Target, an acyl carrier protein from Lentisphaerota: MTREEIMEAVNATFVEMLEVPREELSPEKEIFKDLGLDSLDMVDLMIGLQRRFGVSLRQNEEIRKIVTLGDVYDFFVKMEAKMREQGIDTSKGLGAAAQEMEKKTESPGNPPDNPA

Starting nanobody (VHH): QVQLVETGGGLVQAGGSLRLSCAASGRLRDLVAVAWFRQAPGTEREFVALILLNGYTDYADSVKGRFVISRDNDKNMAYLQMNSLKSEDTAIYYCGASSNRERLYFGGPEDYDYWGQGTQVTVSS

Backbone model:
């Protein structure tokens, strides 16, 4: 995905799930101070974006660095790059790629690699 | 200010179950996040589970499928149901909570503002 595609997906989720006016979305806007959102709004957003991008609120300590909407864009750009480095196909969207990763890590019993 | 008190710890045999309770002195619905952490001697506090006010939960990989966190906002109680206990689950278990609605990350001890004094869980083989 391109940065522009990632930005568009994030913006659409802000508008659709949180009813933020599209005209208020710019990279300099601070999530809590300028957009008037709280932690639960953002968790709901991130769950919605997980279907597109894949997010773990506990496993991604980098989430602490997010202050602005631009930081949200950068976070998902970095996540897309990490998935590509791991050989995961992101061309159908990060949510599909994250679901494939999640299936691999949530297997109900890790079968051994060796032939036991 | 919110006070948290853990109960339900004790000695249990491996494979057994235990349910921890965390009582809040104030309204639990004012606490955006409630979590359980644990600490064995000589180690750092380790994340176990969290539950948010919107019902989102997450678990440490080592406890997934065995532990269940829940909250009852009407009773101002949170719980940790621990099943299939193992010796490595032996630790002091701490209930932590945050009322900070401007926080996106709840994975570390520094992300929580209120703590109980802890309850000992000992799993014997």
């Amino acid at each position: 995905m391109t940065r522009e595609e990632i930005m568009e997906a994030v913006n659409a989720t802000f508008v659709e799930m949180l009813e933020v006016p599209r005209e208020e979305l710019s990279p300099e806007k601070e999530i809590f101070k300028d957009l008037g959102l709280d932690s639960l709004d953002m968790v709901d957003l991130m769950i919605g974006l997980q279907r597109r991008f894949g997010v773990s609120l506990r496993q991604n300590e980098e989430i602490r660095k997010i202050v602005t909407l631009g930081d949200v864009y950068d976070f998902f750009v970095k996540m897309e790059a990490k998935m590509r480095e791991q050989g995961i196909d992101t061309s159908k969207g990060l949510g599909a790629a994250a679901q494939e990763m999640e299936k691999k890590t949530e297997s109900p019993g890790n079968p051994p690699d060796n032939p036991a | 200010q919110v006070q948290l008190v853990e109960t339900g710890g004790g000695l249990v045999q491996a494979g057994g179950s235990l349910r921890l309770s965390c009582a809040a002195s104030g309204r639990l619905r004012d606490l955006v996040a409630v979590a359980w952490f644990r600490q064995a001697p000589g180690t750092e506090r380790e994340f176990v589970a969290l539950i948010l006010l919107n019902g989102y939960t997450d678990y440490a990989d080592s406890v997934k499928g065995r532990f269940v966190i829940s909250r009852d906002n009407d009773k101002n109680m949170a719980y940790l149901q621990m099943n299939s206990l193992k010796s490595e689950d032996t630790a002091i278990y701490y209930c932590g909570a945050s009322s900070n609605r401007e926080r996106l990350y709840f994975g570390g001890p520094e992300d929580y503002d209120y703590w109980g004094q802890g309850t000992q869980v000992t799993v014997s083989s």

The site is mostly helical. On the target, Leu40, Val43 and Ile47 form a hydrophobic patch beside Asp44, and the binder's CDR2 lies against it. CDR3 runs past the target's Asp38 and Ser39, reaches a second hydrophobic group around Phe32, Met42 and Ile66, and meets the polar stretch from Arg58 to Arg64. Numbering is sequential along each chain, not an antibody scheme. All structures and binding outcomes here are computed, and none has been measured.

The first design carries V32S, and it is predicted to bind about as well as the start. The binder's Val32, in CDR1, rests against the target's Leu40, whereas the smaller, polar serine only grazes it. That contact appears to contribute little, or is offset by small gains elsewhere. The start remains the current lead.

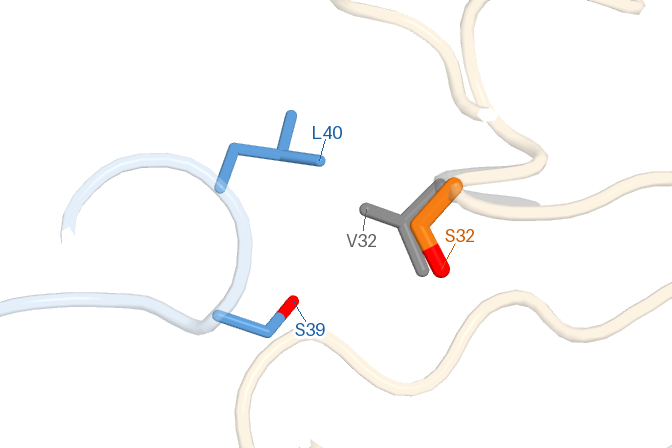
V32S near the target's Ser39 and Leu40, with the old side chain in gray, the new one in orange and target residues in blue. Here and below, any dashes link polar atoms that lie close in one sampled model; a bond that most other predictions lack is treated as absent in the text.

With N54H and G107D, the modelled complex seems more tightly bound. In CDR2, His54 keeps the asparagine's contact with the target's Leu40 and its hydrogen bond to Asp44, and adds a hydrogen bond to the Leu40 backbone. In CDR3, Gly107 hardly reached the target, but Asp107 lies against Arg58, hydrogen-bonds to the Gln59 backbone and forms a salt bridge with Arg64. Either mutation could account for the gain, and both are carried forward.

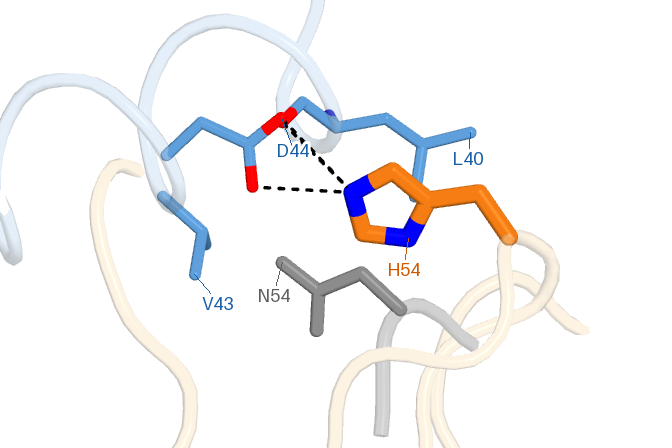
N54H beside the target's Leu40, Val43 and Asp44.

V32I, L53M and D111E together leave a weaker predicted binder than the current lead. All are conservative: Ile32 and Met53 still touch the target's Leu40, Ile32 also reaches Ser39, and Glu111 keeps the salt bridge to Arg64. However, the binder's His54 loses its hydrogen bond to the Leu40 backbone, perhaps because the longer side chains nearby displace it. The mutations are dropped.

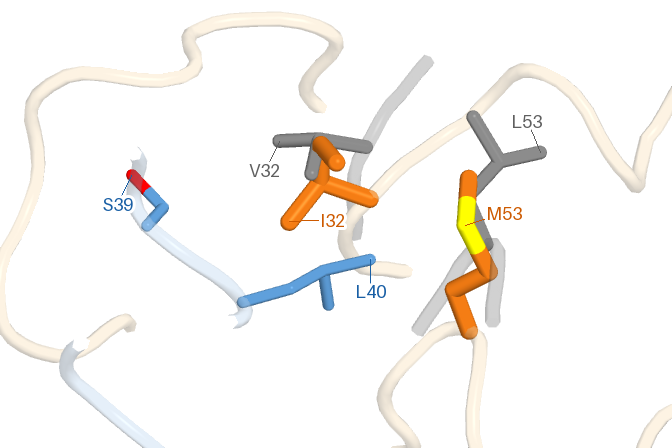
V32I and L53M near the target's Ser39 and Leu40.

With D58E, Y105W and D107R, predicted binding comes out stronger than for the current lead, and the pose shifts. The binder's Glu58 preserves the salt bridge to the target's Arg58. Tyr105 lay against the target's Val43 and Ile47, while the larger Trp105 spreads across Gln59, Asn60, Glu61, Ile63 and Arg64. Arg107 gives up the aspartate's interactions and only brushes Arg58 and Gln59. The broad indole contact is a plausible source of the gain, though it is not tested alone. This design becomes the current lead.

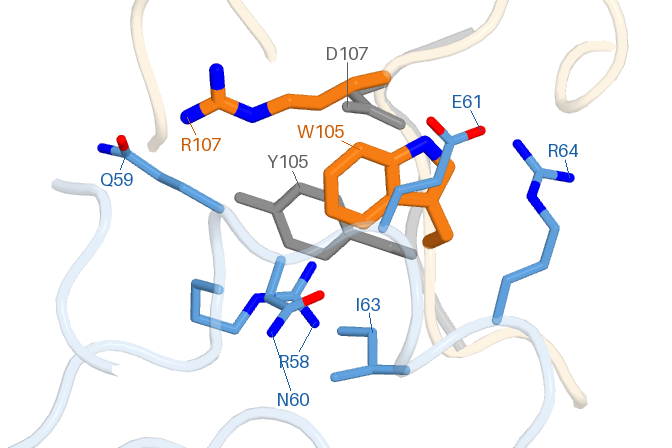
Y105W and D107R along the target's Arg58 to Glu61, Ile63 and Arg64, with the old binder laid onto the new pose.

The design with E58M and D111G is predicted to bind far worse. Met58 still touches the target's Arg58 but cannot pair with its charge, and Gly111 loses the salt bridge to Arg64. The binder's Trp105 also slips off Ile63. Removing acidic partners from both target arginines at once probably explains the drop, and the current lead stands.

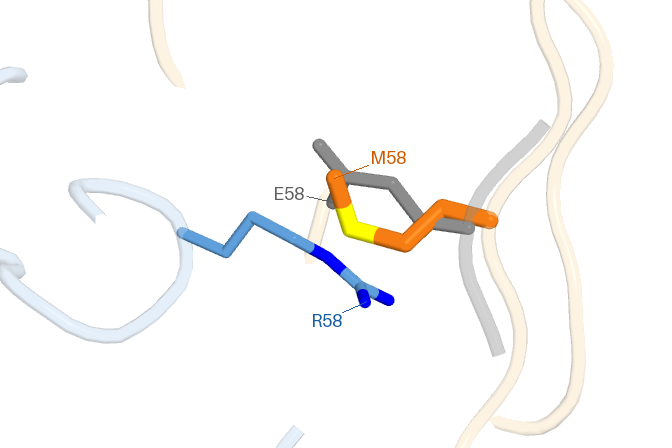
E58M next to the target's Arg58.

With G108R alone, the modelled complex seems more tightly bound. Gly108, in CDR3, had no lasting contact, and the arginine now lies against the target's Arg64. This brings like charges together, and the binder's Asp111 loses its salt bridge to Arg64, so charge pairing does not explain the gain. Arginines can stack through their flat guanidinium groups, and the added surface may outweigh the repulsion. Arg108 joins the current lead.

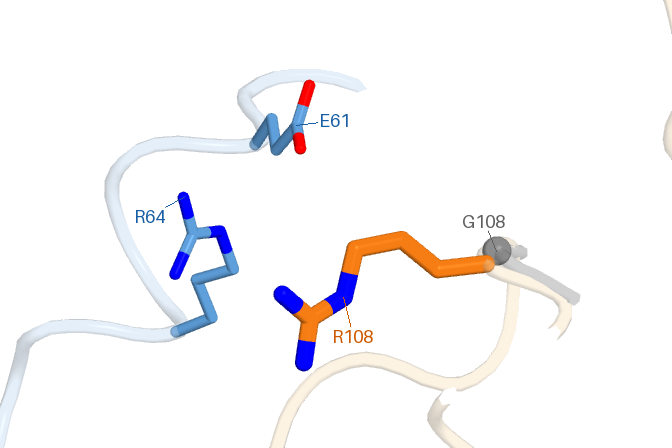
G108R near the target's Glu61 and Arg64.

H54F with R108S leaves a far weaker predicted binder, one that cannot be placed reliably on the target. Phenylalanine lacks the ring nitrogens with which His54 hydrogen-bonds to the target's Asp44 and Leu40 backbone, and serine is too short to cover Arg64 as Arg108 does. These are plausible costs, but without a trustworthy structure the new contacts are unknown. Neither mutation is kept.

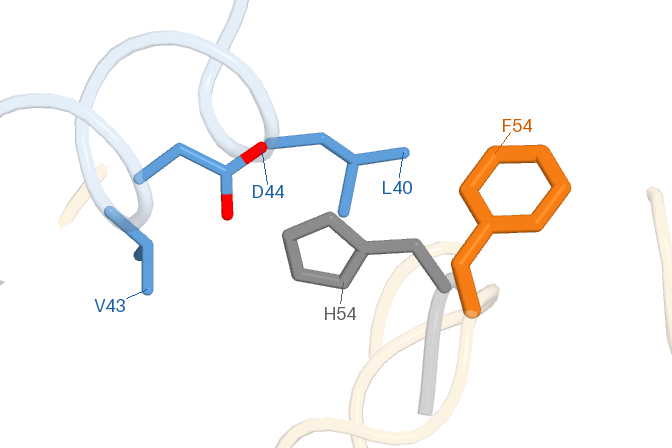
H54F near the target's Leu40, Val43 and Asp44, with the variant laid onto the earlier design's pose.

With V32Y and R101N, predicted binding comes out far weaker than for the current lead, again with no dependable pose. The binder's Arg101 forms a salt bridge with the target's Asp38 and hydrogen-bonds to Ser39, and a short, neutral asparagine cannot supply that charge. Tyrosine may also be too bulky for the place Val32 occupies beside Leu40. Both mutations are discarded.

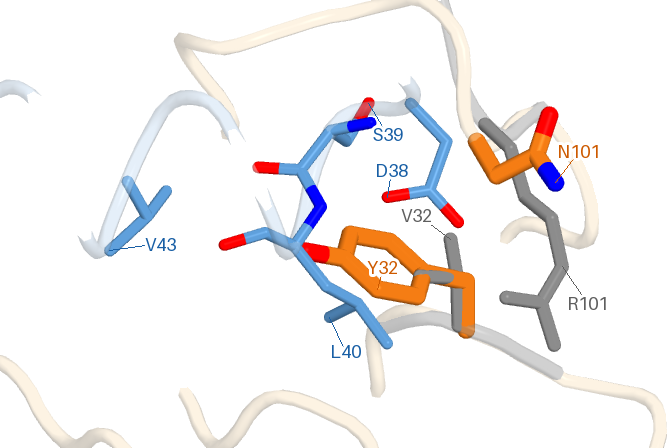
R101N and V32Y near the target's Asp38, Ser39, Leu40 and Val43, with the variant laid onto the earlier design's pose.

The R103Y design is predicted to bind worse. Position 103, in CDR3, hydrogen-bonds to the target's Ser39 through its backbone, and tyrosine keeps that bond. The binder's Trp105 even gains a backbone hydrogen bond to the target's Arg58. The contacts do not explain the loss, though arginine may help through its charge or by shaping the loop. Arg103 stays.

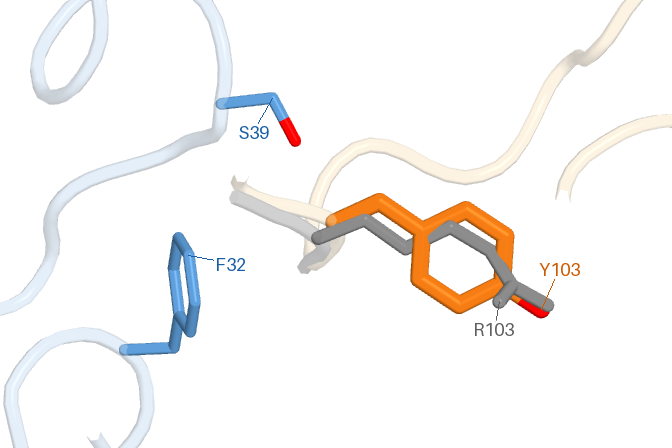
R103Y near the target's Phe32 and Ser39.

With Y56D, E58Q and W105T, the modelled complex seems much more loosely bound, and the pose moves. Tyr56 covered the target's Val43 and Ile47, whereas Asp56 puts a negative charge near Asp44. Gln58 trades the salt bridge with the target's Arg58 for contact with Ile47, and Thr105 retains only Ile63 from the tryptophan's wide footprint. New salt bridges, from the binder's Arg108 to Glu61 and Asp111 to Arg64, evidently do not compensate. The current lead is unchanged.

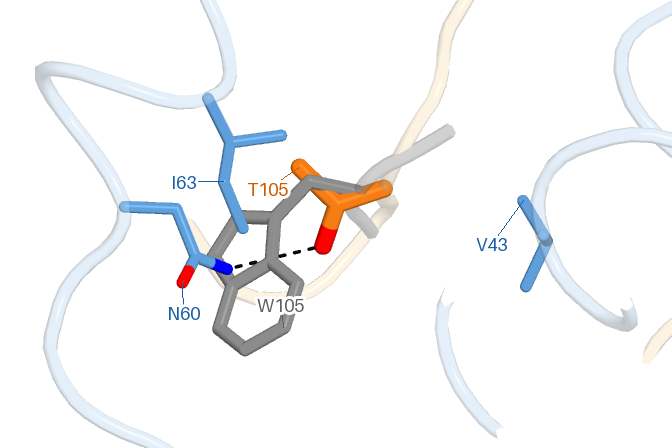
W105T near the target's Val43, Asn60 and Ile63, with the old binder laid onto the new pose.

L52E and N100D leave a far weaker predicted binder with no well-defined placement. The binder's Leu52 sits on the target's Leu40 and Val43, a nonpolar surface where a glutamate would be costly to bury. Asn100 makes only glancing contact with Ser39, but an aspartate there could be repelled by the neighbouring Asp38. Either new charge may be responsible, and neither is kept.

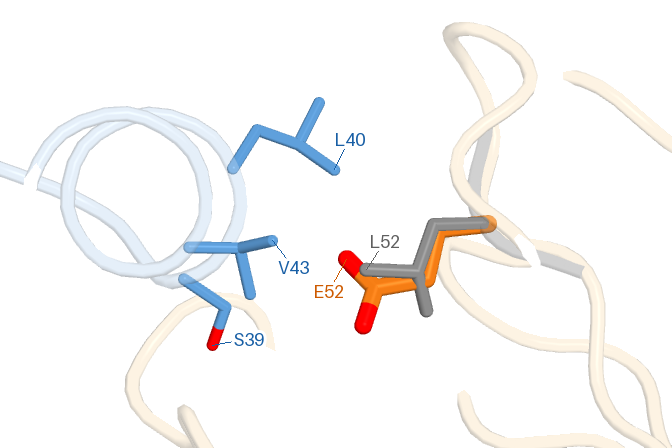
L52E near the target's Ser39, Leu40 and Val43, with the variant laid onto the earlier design's pose.

With Y56V, E102F and F106L, predicted binding comes out far below the current lead. Val56 still touches the target's Val43 and Ile47, though with a smaller side chain. Phe102 keeps contact with Phe32 and reaches Asp38, but loses the backbone hydrogen bond to Ser39, as does the binder's Arg103. Leu106 no longer meets Ser39 as the phenylalanine did. CDR3 seems to lose much of its hold on that serine, and the design is set aside.

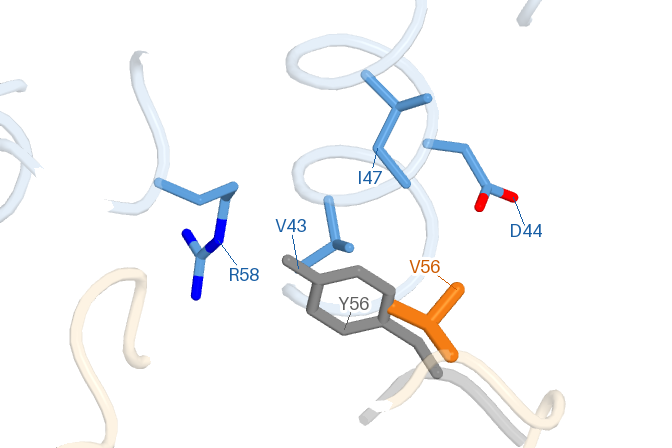
Y56V near the target's Val43, Asp44, Ile47 and Arg58.

The design with Y56H, L104N and R108S is predicted to bind worse. Leu104 nestles among the target's Phe32, Met42, Met46 and Ile66. Asn104 keeps only Met42 of these, touches Arg64, and hydrogen-bonds to the backbones of Ile63 and Ile66, which may partly repay the lost hydrophobic contact. His56 still covers Val43 and Ile47, and Ser108 hydrogen-bonds to Arg64, but the binder's Leu53 and His54 loosen their hold on Leu40. None of the mutations is carried forward.

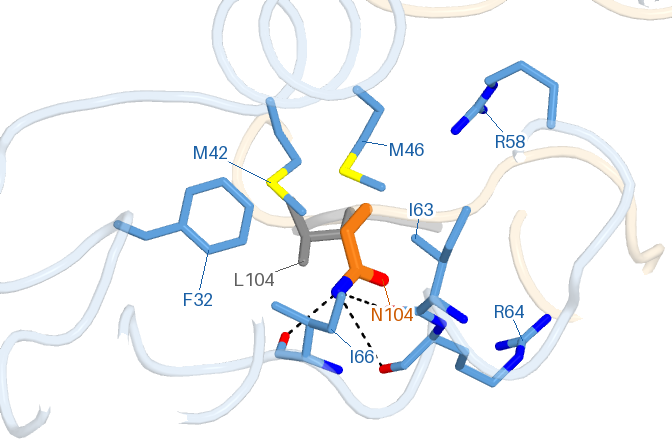
L104N among the target's Phe32, Met42, Met46, Arg58, Ile63, Arg64 and Ile66.

With L52I, Y56L and L104I, the modelled complex seems much more loosely bound, and its arrangement is uncertain. Each replacement is hydrophobic, so shape is the likely issue. Isoleucine branches closer to the backbone than leucine and may fit poorly against the target's Leu40 and Val43, or in the pocket by Phe32. Leu56 also lacks the flat ring that covered Val43 and Ile47. The current lead is retained.

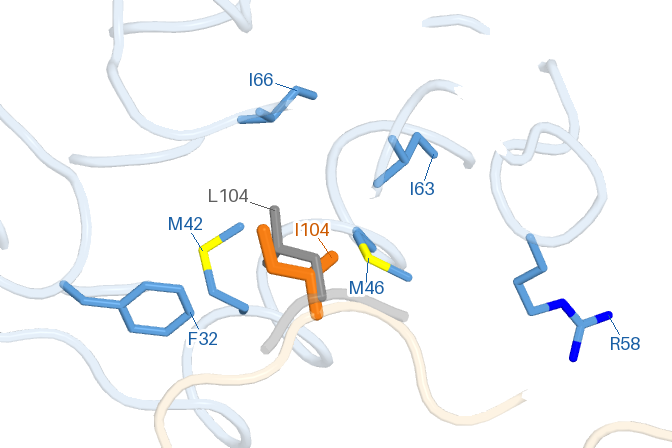
L104I near the target's Phe32, Met42, Met46, Ile63 and Ile66, with the variant laid onto the earlier design's pose.

N100Q and L104F leave a far weaker predicted binder. Gln100 gains a backbone hydrogen bond to the target's Ser39, which Asn100 hardly touched. Phe104 still meets Phe32, Met42 and Met46, but exchanges Ile66 for Ile63 and Arg64 and loses the backbone hydrogen bond to Arg58. The binder's His54 also loses its bond to the Leu40 backbone. The ring may be too large to sit where leucine does, and both mutations are dropped.

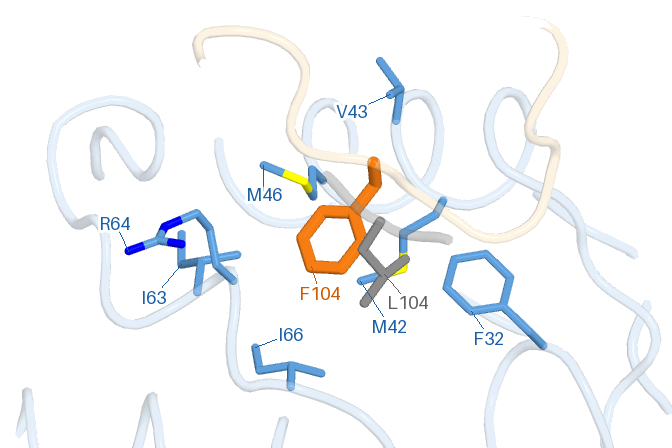
L104F among the target's Phe32, Met42, Met46, Ile63, Arg64 and Ile66.

With H54N, E102Q and L104F, predicted binding comes out far weaker than for the current lead. Asn54 touches the target's Leu40 but makes neither of the histidine's hydrogen bonds, and Gln102 keeps the bond to Ser39 while losing Phe32. Phe104 again turns from Ile66 toward Ile63 and Arg64, this time leaving Met46 too. The repeat supports a poor fit for phenylalanine, though it is never tested alone. The design is not kept.

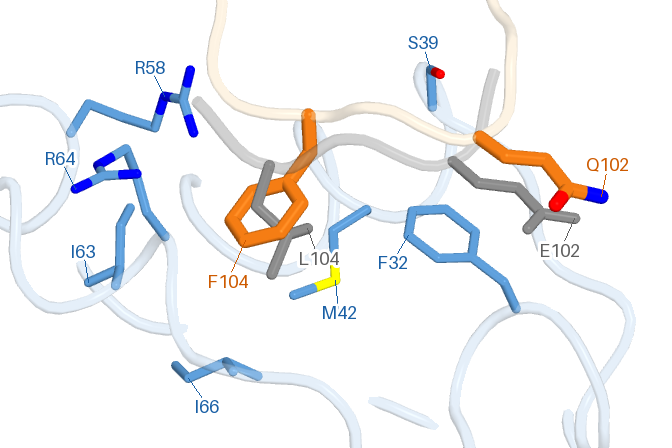
L104F and E102Q near the target's Phe32, Ser39, Met42, Ile63, Arg64 and Ile66.

The design with H54Y, Y56W and R107E is predicted to bind far worse and has no credible pose. Larger rings at 54 and 56 may crowd CDR2 against the target's Leu40, Val43 and Ile47, and tyrosine is unlikely to reproduce the histidine's hydrogen bonds. Glu107 reverses a charge that only skirted Arg58 and Gln59. An acid was tolerated there in an earlier pose, which points tentatively to CDR2. The current lead holds.

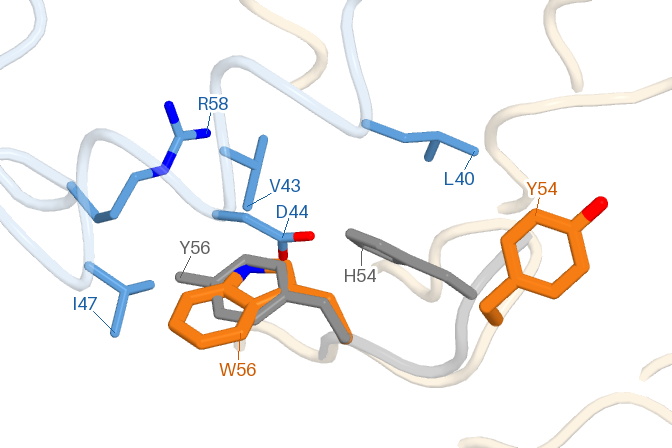
Y56W and H54Y near the target's Leu40, Val43, Asp44, Ile47 and Arg58, with the variant laid onto the earlier design's pose.

The best design overall is the one completed by G108R. It differs from the start by N54H, D58E, Y105W, G107R and G108R, and is predicted to bind far better, with a confidently modelled interface.

Final sequence: QVQLVETGGGLVQAGGSLRLSCAASGRLRDLVAVAWFRQAPGTEREFVALILLHGYTEYADSVKGRFVISRDNDKNMAYLQMNSLKSEDTAIYYCGASSNRERLWFRRPEDYDYWGQGTQVTVSS

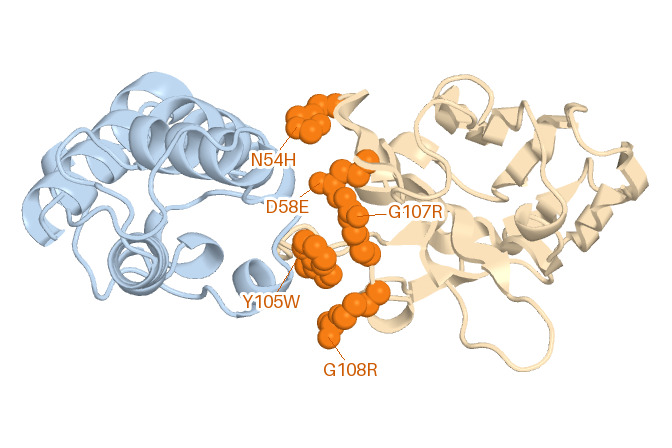
The final complex, with the target in pale blue, the binder in pale orange and the side chains that differ from the start as orange spheres.

The predictions favor a binder that covers both of this target's hydrophobic areas with closely fitting side chains. Leu52, Leu53 and Tyr56 suit the target's Leu40, Val43 and Ile47, with His54 hydrogen-bonding to Asp44 and the Leu40 backbone. Leu104 suits the pocket of Phe32, Met42, Met46 and Ile66. Around these, the favored binder has Arg101 opposite Asp38, a CDR3 backbone from 101 to 103 that hydrogen-bonds to Ser39, an acid at 58 for the target's Arg58, and a broad tryptophan at 105 along the stretch from Arg58 to Arg64. Arginine is preferred to tyrosine at 103 and to glycine at 108, while position 32 tolerates a small serine.

The predictions disfavor acids at 52 or 56, larger rings at 54, neutral residues at 58, and replacements for Tyr56 or Leu104, even hydrophobic ones. These warnings come from combined mutations, so each is less certain than the single-mutation results at 32, 103 and 108.